A single alanine, near the end of a helix in the YjbR protein from Actinomycetota, marked the spot where two helices of an 88-residue minibinder and the loop between them all met their target. Around it lay small side chains, and farther out a number of acidic ones. All structures and changes in binding described here came from computation, and none was checked by experiment.

Target sequence: MVTEQDVRRSALALPATTEKPSYGTPGFRVRDKLFARLRDADTLVVFVADLSEKDALIASAPDRYFTTPHYDGYASVLVRLSEVGVEDLADILLESWRVRAPARLVAEFDAS

Starting binder sequence: SREAHAAARIRSDQRHLERAFDRLEFLNAKQYRAVITVAERLARRFEGRNERVARLARRVAREARIGLGEGIRREARGEGPPSPADRR

Predicted complex (target, then binder):
């Protein structure tokens, strides 16, 4: 089972990433732009490129990815941490980071 | 490294396509449309770069379009999507 410490470790390994609370829970920011937030011990909020990707993720793995009325219409998706392994967590966080990070930083990361 | 980052992204995209493919028969029309959109995007991303993933993406998109058409015909007849038990 993935823990808050696993999320913190994986997120902070990404370039230019800092931790700053968002709505009273841990938030992770790239160049001060939110890309992930722990809503609670089992729920991670991450960003996607658009609503089509949100819907496709939920369609492909509804036990892992979901949304609520509060998040409907936003390019963010909720992740049940109990349904992900550490390797998948790293991939999920990296893809959200790519969505929110400056394009130049993403290009540097992908080339490194 | 560039290779390590590219490989990880390929694995992630491939896994998402495989999961979507395994669930096609359970999707509603909105979900079919989203899967088609993303699969076609991935097919374009990997064309000429990773043909195995591009072919999988195109297959997912094609099968999702078939499912969308069948779902529309079922709704027109007042039927719901088949359950996993109906498909074995």
């Amino acid at each position: 089972m993935v823990t808050e410490q696993d999320v913190r470790r994986s997120a902070l390994a990404l370039p230019a990433t800092t931790e700053k609370p968002s709505y009273g829970t841990p938030g992770f920011r790239v160049r001060d732009k939110l890309f992930a937030r722990l809503r609670d011990a089992d729920t991670l909020v991450v960003f996607v490129a658009d609503l089509s990707e949100k819907d496709a993720l939920i369609a492909s793995a509804p036990d892992r990815y979901f949304t609520t009325p509060h998040y409907d219409g936003y390019a963010s998706v909720l992740v049940r941490l109990s349904e992900v392994g550490v390797e998948d967590l790293a991939d999920i966080l990296l893809e959200s980071w790519r969505v929110r990070a400056p394009a130049r930083l993403v290009a540097e990361f992908d080339a490194s | 490294s560039r290779e390590a980052h590219a490989a990880a992204r390929i694995r992630s995209d491939q896994r998402h396509l495989e999961r979507a493919f395994d669930r096609l028969e359970f999707l509603n029309a909105k979900q079919y449309r989203a899967v088609i959109t993303v699969a076609e995007r991935l097919a374009r991303r990997f064309e000429g770069r990773n043909e195995r993933v591009a072919r999988l993406a195109r297959r997912v998109a094609r099968e999702a379009r078939i499912g969308l058409g069948e779902g529309i015909r079922r709704e027109a007849r007042g039927e719901g999507p088949p359950s996993p038990a109906d498909r074995r």

That alanine was target Ala59. The binder's first helix ran from the target's C-terminal end, past Glu95, to Leu57 and Ser60, while its second helix lay along the target from Ala59 back to Asp50. Each mutant was built on and compared with the baseline, meaning the best design up to that point.

Changing binder alanine 34 to lysine lowered the predicted affinity. Ala34, in the second helix, had rested against target Asp55 and Ala56. A lysine might seem a natural partner for the aspartate, but the mutant could not be placed reliably on the target, which suggested too little room for a long side chain.

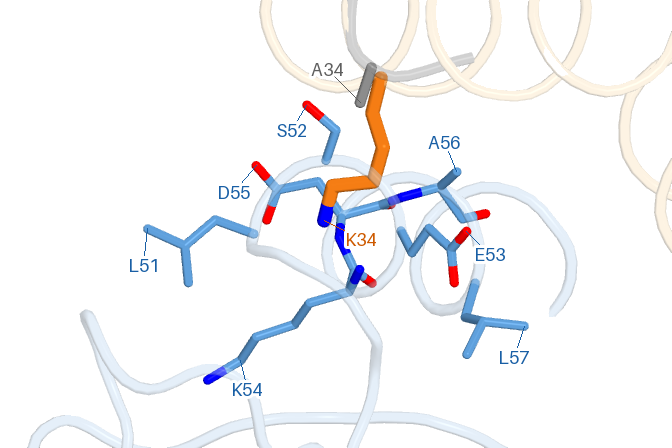
Binder alanine 34 to lysine is overlaid on the baseline pose near target Ser52, Asp55 and Ala56, with the old side chain gray, the new one orange and target residues blue. Throughout, dashed lines are the polar contacts of just the one model drawn; a bond that most other predictions lack is treated as absent in the text.

Mutating binder arginine 9 to tyrosine also gave a lower predicted affinity. From the first helix, Arg9 had formed a salt bridge with target Glu95 while lying against the like-charged Arg98. Tyrosine would remove the repulsion and the attraction together. Its own contacts were uncertain, but the salt bridge was probably worth more than the relief.

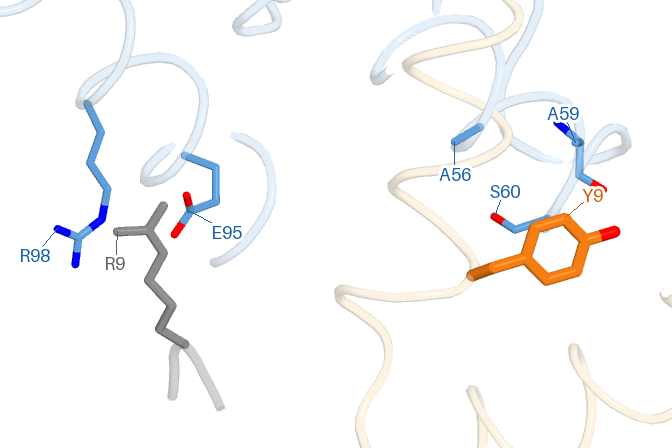
Binder arginine 9 to tyrosine is superimposed on the baseline pose, with target Glu95 and Arg98 among the residues drawn.

With binder alanine 8 changed to arginine, predicted affinity was much higher. The alanine, in the first helix, had only grazed target Asp91. Arginine formed a salt bridge with that aspartate and also leaned on target Leu94. Its charged tip and long hydrocarbon stem appeared to suit a patch where an acid sat beside a hydrophobic residue. This mutant became the baseline.

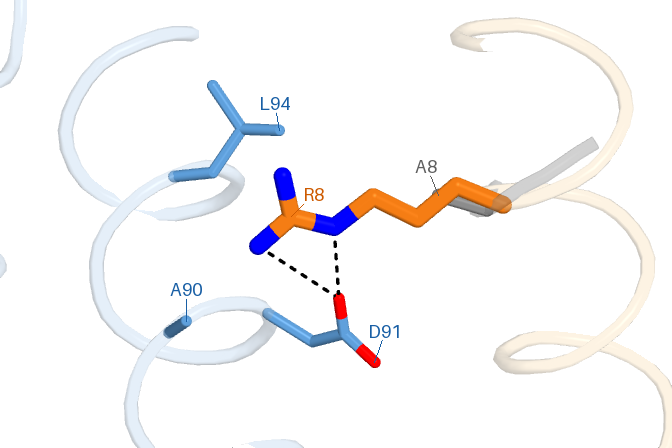
Binder alanine 8 to arginine is shown with target Ala90, Asp91 and Leu94.

The mutation of binder glutamine 31 to threonine lowered predicted affinity sharply. Gln31, in the second helix, had lain against target Ala59, and the mutant had no dependable binding geometry. Threonine is shorter, branches close to the backbone and is less comfortable in a helix, so it may have lost the contact or unsettled the helix.

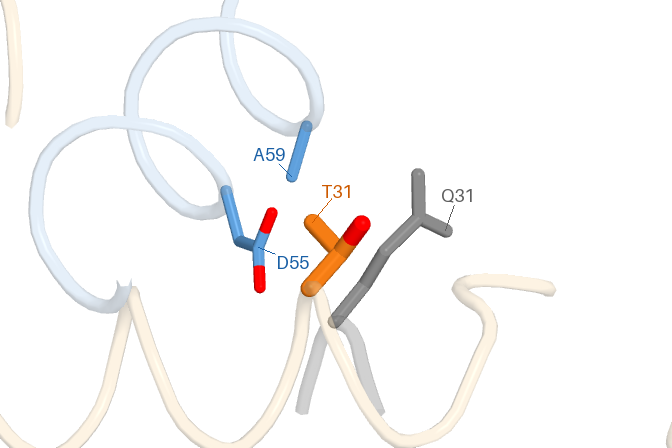
Binder glutamine 31 to threonine is overlaid on the baseline pose beside target Asp55 and Ala59.

Changing binder threonine 37 to asparagine likewise left predicted affinity far lower. Thr37, farther along the second helix, had touched target Ser52. The mutant's placement was unresolved, but asparagine lacks threonine's methyl group and is a poor helix former, and either difference could have mattered.

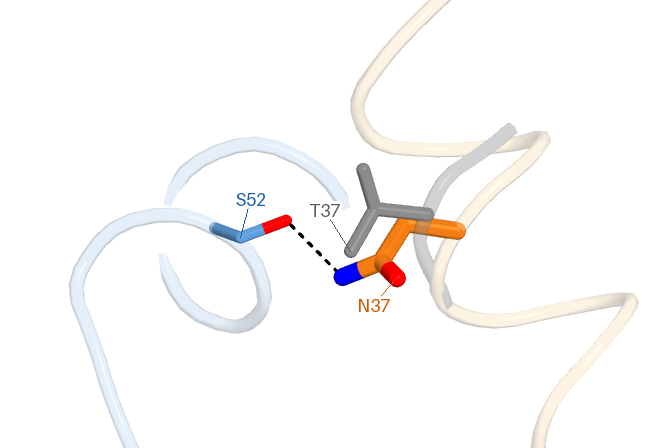
Binder threonine 37 to asparagine appears next to target Ser52.

A double mutant took binder serine 12 to lysine and arginine 19 to glutamate, and its predicted affinity was much lower. Within the first helix, Ser12 had scarcely reached target Asp91, whereas Arg19 had touched target Ser60 and paired with Asp88, despite the nearby positive charge of Arg64. No trustworthy complex emerged. Reversing the charge beside Asp88 was a plausible cause, though this mutant could not separate the two mutations.

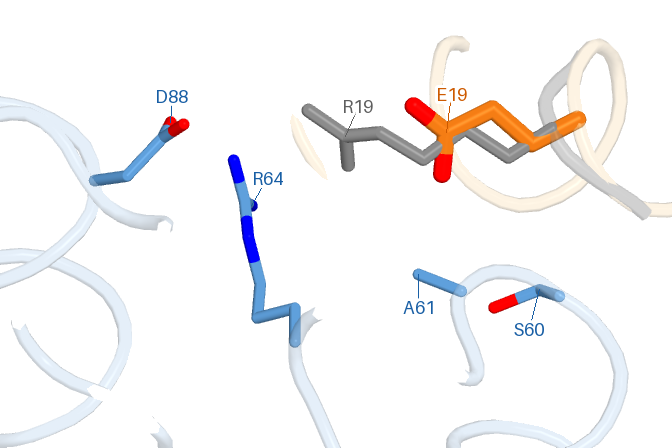
Binder arginine 19 to glutamate is set on the baseline pose among target Ser60, Ala61, Arg64 and Asp88.

Mutating binder isoleucine 10 to alanine raised predicted affinity by a large margin. Neither side chain kept up any contact with the target, so the interface did not explain the gain. Alanine favors helices and may have steadied the first helix just beside Arg8 and Arg9. The mutation was kept, giving a baseline with both Arg8 and Ala10.

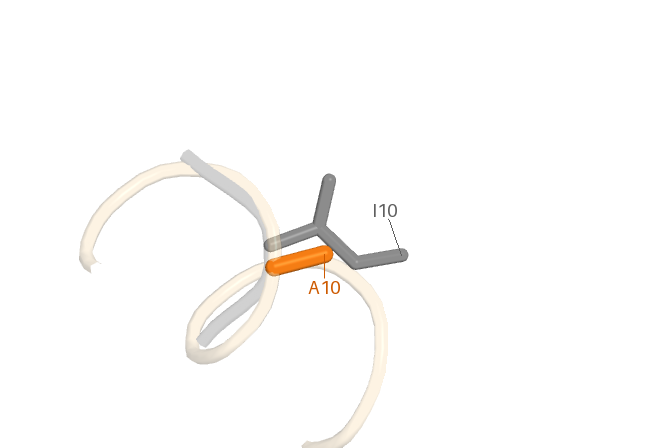
Binder isoleucine 10 to alanine is shown with no target residue near enough to draw.

When binder glutamine 31 went to phenylalanine and valine 35 to tyrosine, predicted affinity fell steeply. The original residues, a turn apart on the second helix, had covered target Ala59 and Ala56 respectively. The mutant found no well-defined fit. Aromatic rings usually benefit from a pocket, and these alanines probably offered none, although either mutation could have caused the loss.

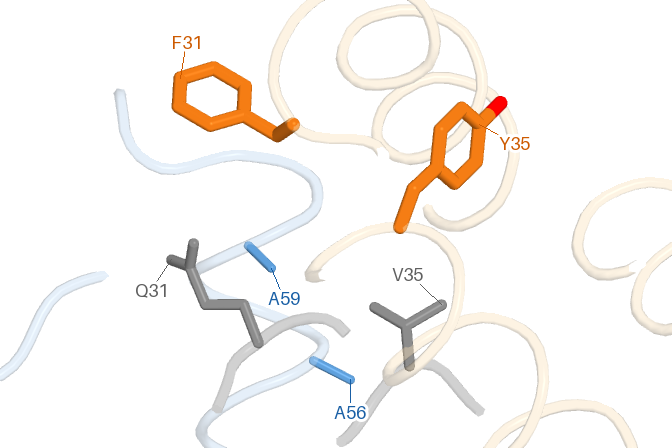
Binder glutamine 31 to phenylalanine and valine 35 to tyrosine are overlaid on the baseline pose by target Ala56 and Ala59.

Made alone, the mutation of binder arginine 19 to glutamate gave a far lower predicted affinity. In this baseline Arg19 lay against target Ser60 and near Arg64, without a steady bridge to Asp88. An acid might have been expected to attract Arg64, yet the mutant could not be docked convincingly. The shorter glutamate may have given up the Ser60 contact while bringing negative charge toward Asp88.

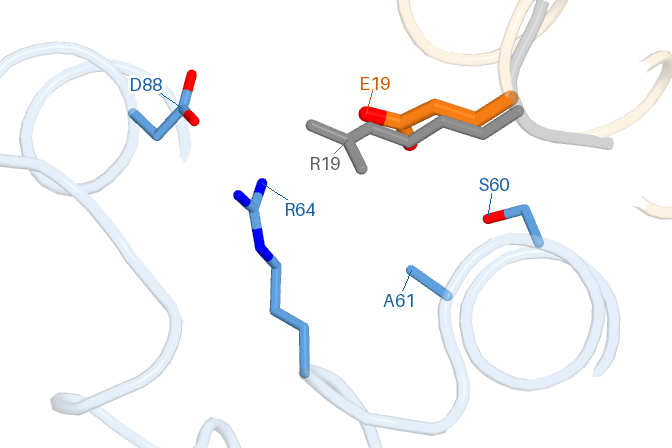
Binder arginine 19 to glutamate is superimposed on the baseline pose near target Ser60, Arg64 and Asp88.

Changing binder alanine 34 to glutamate made predicted affinity much lower. The alanine was by now nestled among target Ser52, Asp55 and Ala56, and no reliable arrangement was found for its replacement. Repulsion from Asp55 may have contributed, but since lysine had also done poorly here, size was the simplest explanation for both.

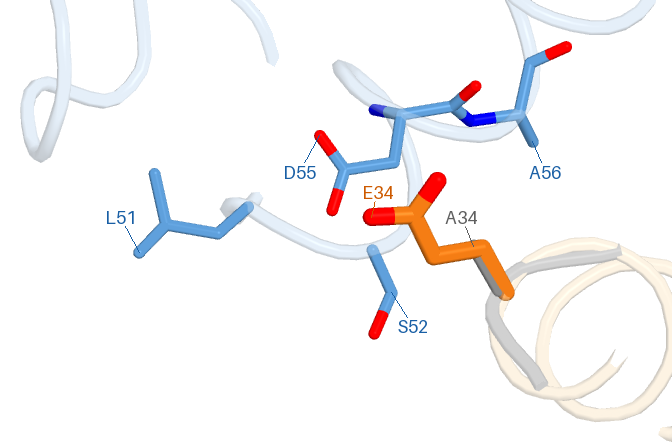
Binder alanine 34 to glutamate is placed on the baseline pose with target Leu51, Ser52, Asp55 and Ala56.

The mutant combining binder arginine 23 to tryptophan with arginine 41 to lysine showed a large drop in predicted affinity. Arg23, in the first helix, had hydrogen-bonded to the backbone of target Ala59 and rested on Ser60 and Pro62. Arg41, in the second, had formed a salt bridge with target Asp50. Neither replacement reproduces arginine's reach and spread of hydrogen-bond donors, but with the complex poorly defined and both changed at once, the loss could not be assigned.

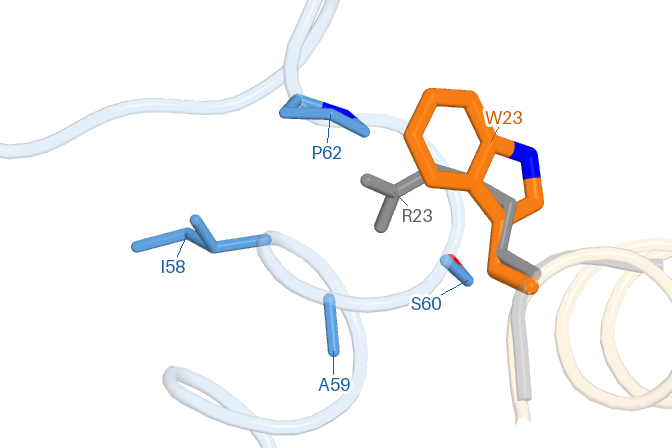
Binder arginine 23 to tryptophan is overlaid on the baseline pose near target Ala59, Ser60 and Pro62.

Mutating only binder arginine 41 to alanine also lowered predicted affinity greatly. A methyl group could not replace the salt bridge to target Asp50, and the binder's position became uncertain. The arginine, which in the starting design had reached target Glu53 as well, seemed to fasten this end of the interface.

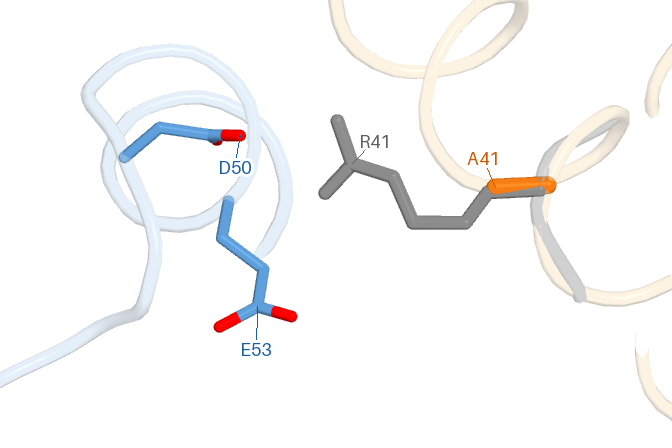
Binder arginine 41 to alanine is set on the baseline pose opposite target Asp50 and Glu53.

For binder arginine 19 to valine, predicted affinity was again far below the baseline. Valine removed the like charge near target Arg64 without adding an acid, yet yielded no dependable complex. It was probably too short to lie against target Ser60 as arginine had.

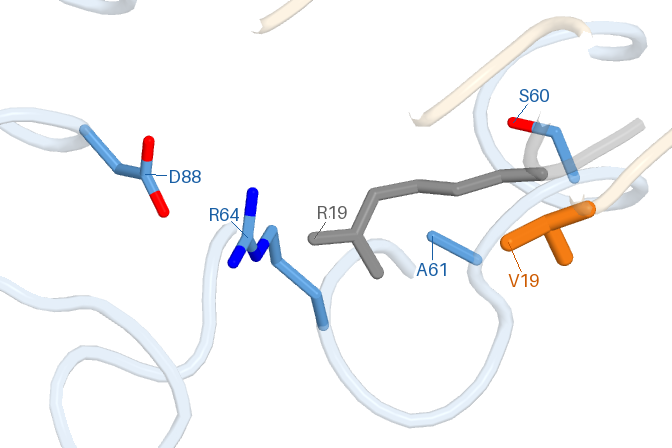
Binder arginine 19 to valine is shown with target Ser60, Ala61, Arg64 and Asp88.

Changing binder arginine 19 to isoleucine brought another steep fall in predicted affinity. One more carbon than valine did not restore a clear fit at target Ser60. With an acid and two branched hydrophobic residues all disfavored, the position appeared to need arginine's length, its positive charge, or both.

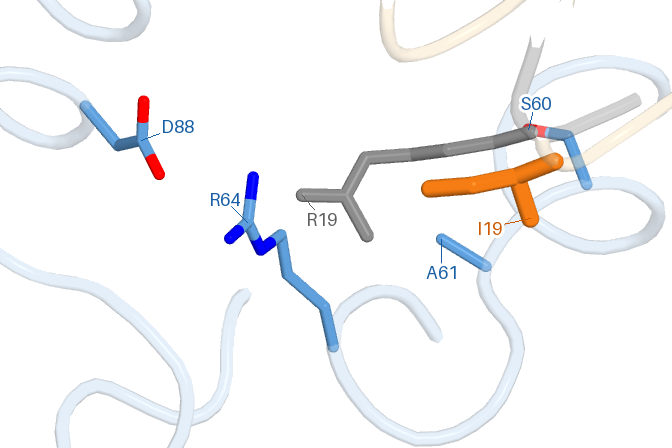
Binder arginine 19 to isoleucine appears alongside target Ser60, Arg64 and Asp88.

With binder arginine 41 mutated to phenylalanine, predicted affinity was much lower. The ring supplied bulk but no charge to pair with target Asp50, and its contacts could not be established. Read together with the alanine mutant, this pointed to the salt bridge as arginine's likely contribution.

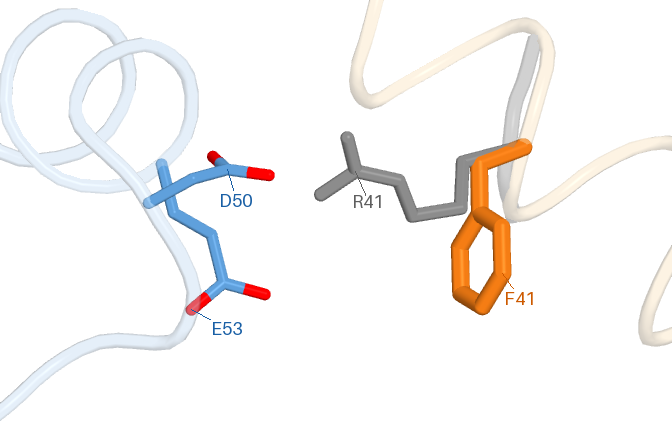
Binder arginine 41 to phenylalanine is superimposed on the baseline pose beside target Asp50 and Glu53.

Changing binder arginine 2 to proline together with phenylalanine 46 to glutamine gave a higher predicted affinity. Pro2 touched target Ala111 just as Arg2 had, and position 46, in the second helix, made no lasting target contact before or after. Elsewhere, binder Arg8 gained a hydrogen bond to the backbone of target Ala90. Proline is often well suited to the start of a helix and may have adjusted how the first helix sat, but neither mutation could be credited alone. Both joined the baseline.

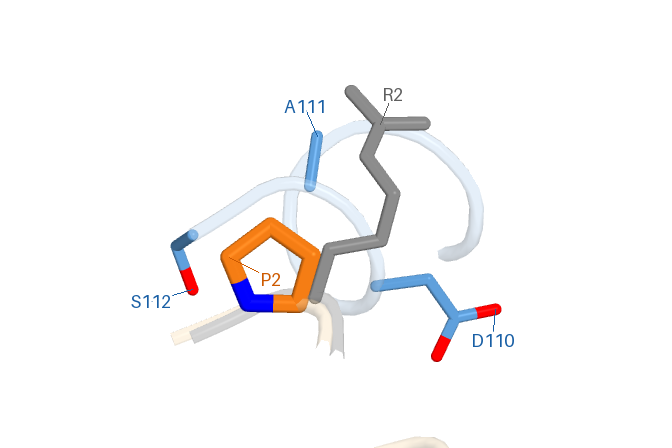
Binder arginine 2 to proline is shown with target Asp110, Ala111 and Ser112.

Mutating binder histidine 16 to phenylalanine and arginine 59 to histidine left predicted affinity about the same. His16, in the first helix, had touched target Leu57, and phenylalanine extended that contact to Ala56 and Ser60. Meanwhile, binder Ser12 lost its contact with target Asp91. Binder position 59, in the third helix, had no stable contact with the target in either form. The gains and losses may have cancelled, and neither mutation was carried forward.

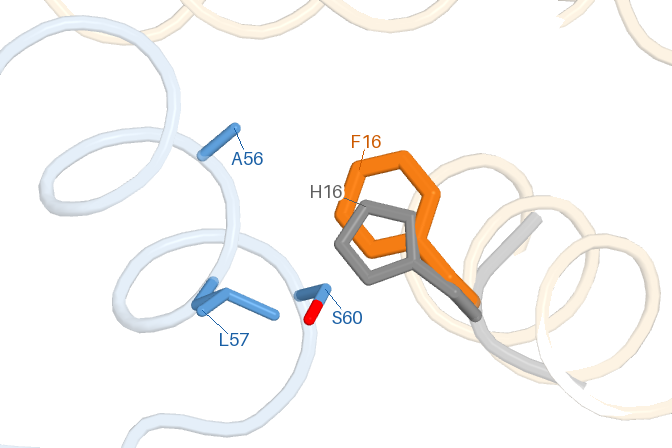
Binder histidine 16 to phenylalanine appears with target Ala56, Leu57 and Ser60.

Pairing binder arginine 8 to leucine with leucine 27 to valine lowered predicted affinity greatly. Arg8 had engaged target Asp91, Leu94 and the backbone of Ala90, while Leu27, in the loop between the first two helices, had rested on target Ala59. The mutant's geometry was unreliable. Leucine could supply neither of arginine's polar interactions and valine may have fallen short of Ala59, so either or both could have been responsible.

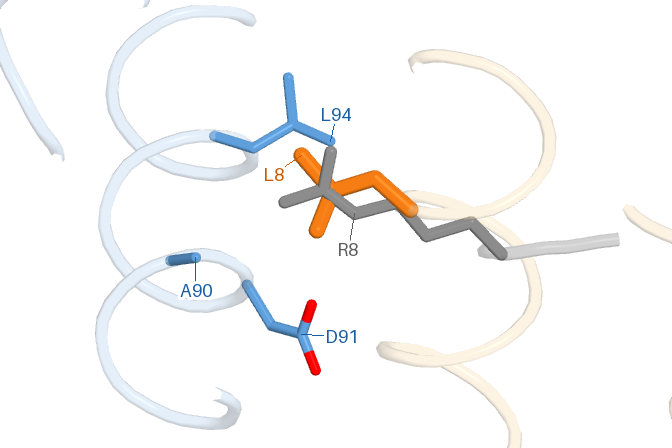
Binder arginine 8 to leucine is shown beside target Ala90, Asp91 and Leu94.

The best design overall carried alanine 8 to arginine, isoleucine 10 to alanine, arginine 2 to proline and phenylalanine 46 to glutamine. Its predicted affinity was far higher than that of the starting binder, and its interface was modelled with confidence.

Final binder sequence: SPEAHAARRARSDQRHLERAFDRLEFLNAKQYRAVITVAERLARRQEGRNERVARLARRVAREARIGLGEGIRREARGEGPPSPADRR

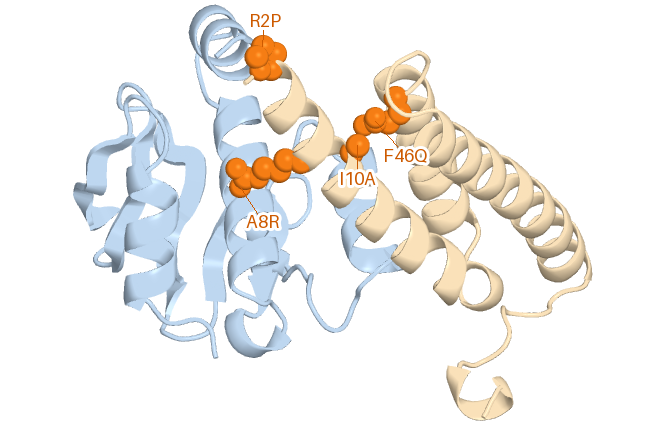
The whole final complex is shown with the target pale blue, the binder pale orange and the side chains that differ from the start as orange spheres.

The predictions favored a binder that met this target's acids with long, positive side chains. In the best design, binder Arg8 paired with target Asp91, Arg9 with Glu95, Arg19 with Asp88 and Arg41 with Asp50. Binder Arg15 also bridged target Asp88 and Asp91, and binder Arg23 bonded to the backbone of target Ala59, though neither was tested alone. Replacing binder Arg9 or Arg19 was disfavored even though each sat near a target arginine.

Against the target helix from Ser52 to Ala59, the predictions favored the close fit of binder Leu27, Gln31, Ala34, Val35 and Thr37, with alanine at position 10 away from the interface. They argued against long charged residues at binder position 34, aromatic rings at 31 and 35 together, threonine at 31 and asparagine at 37. The preferred pattern was a snug, uncharged patch over the target's small side chains, flanked by arginines that reached its acids.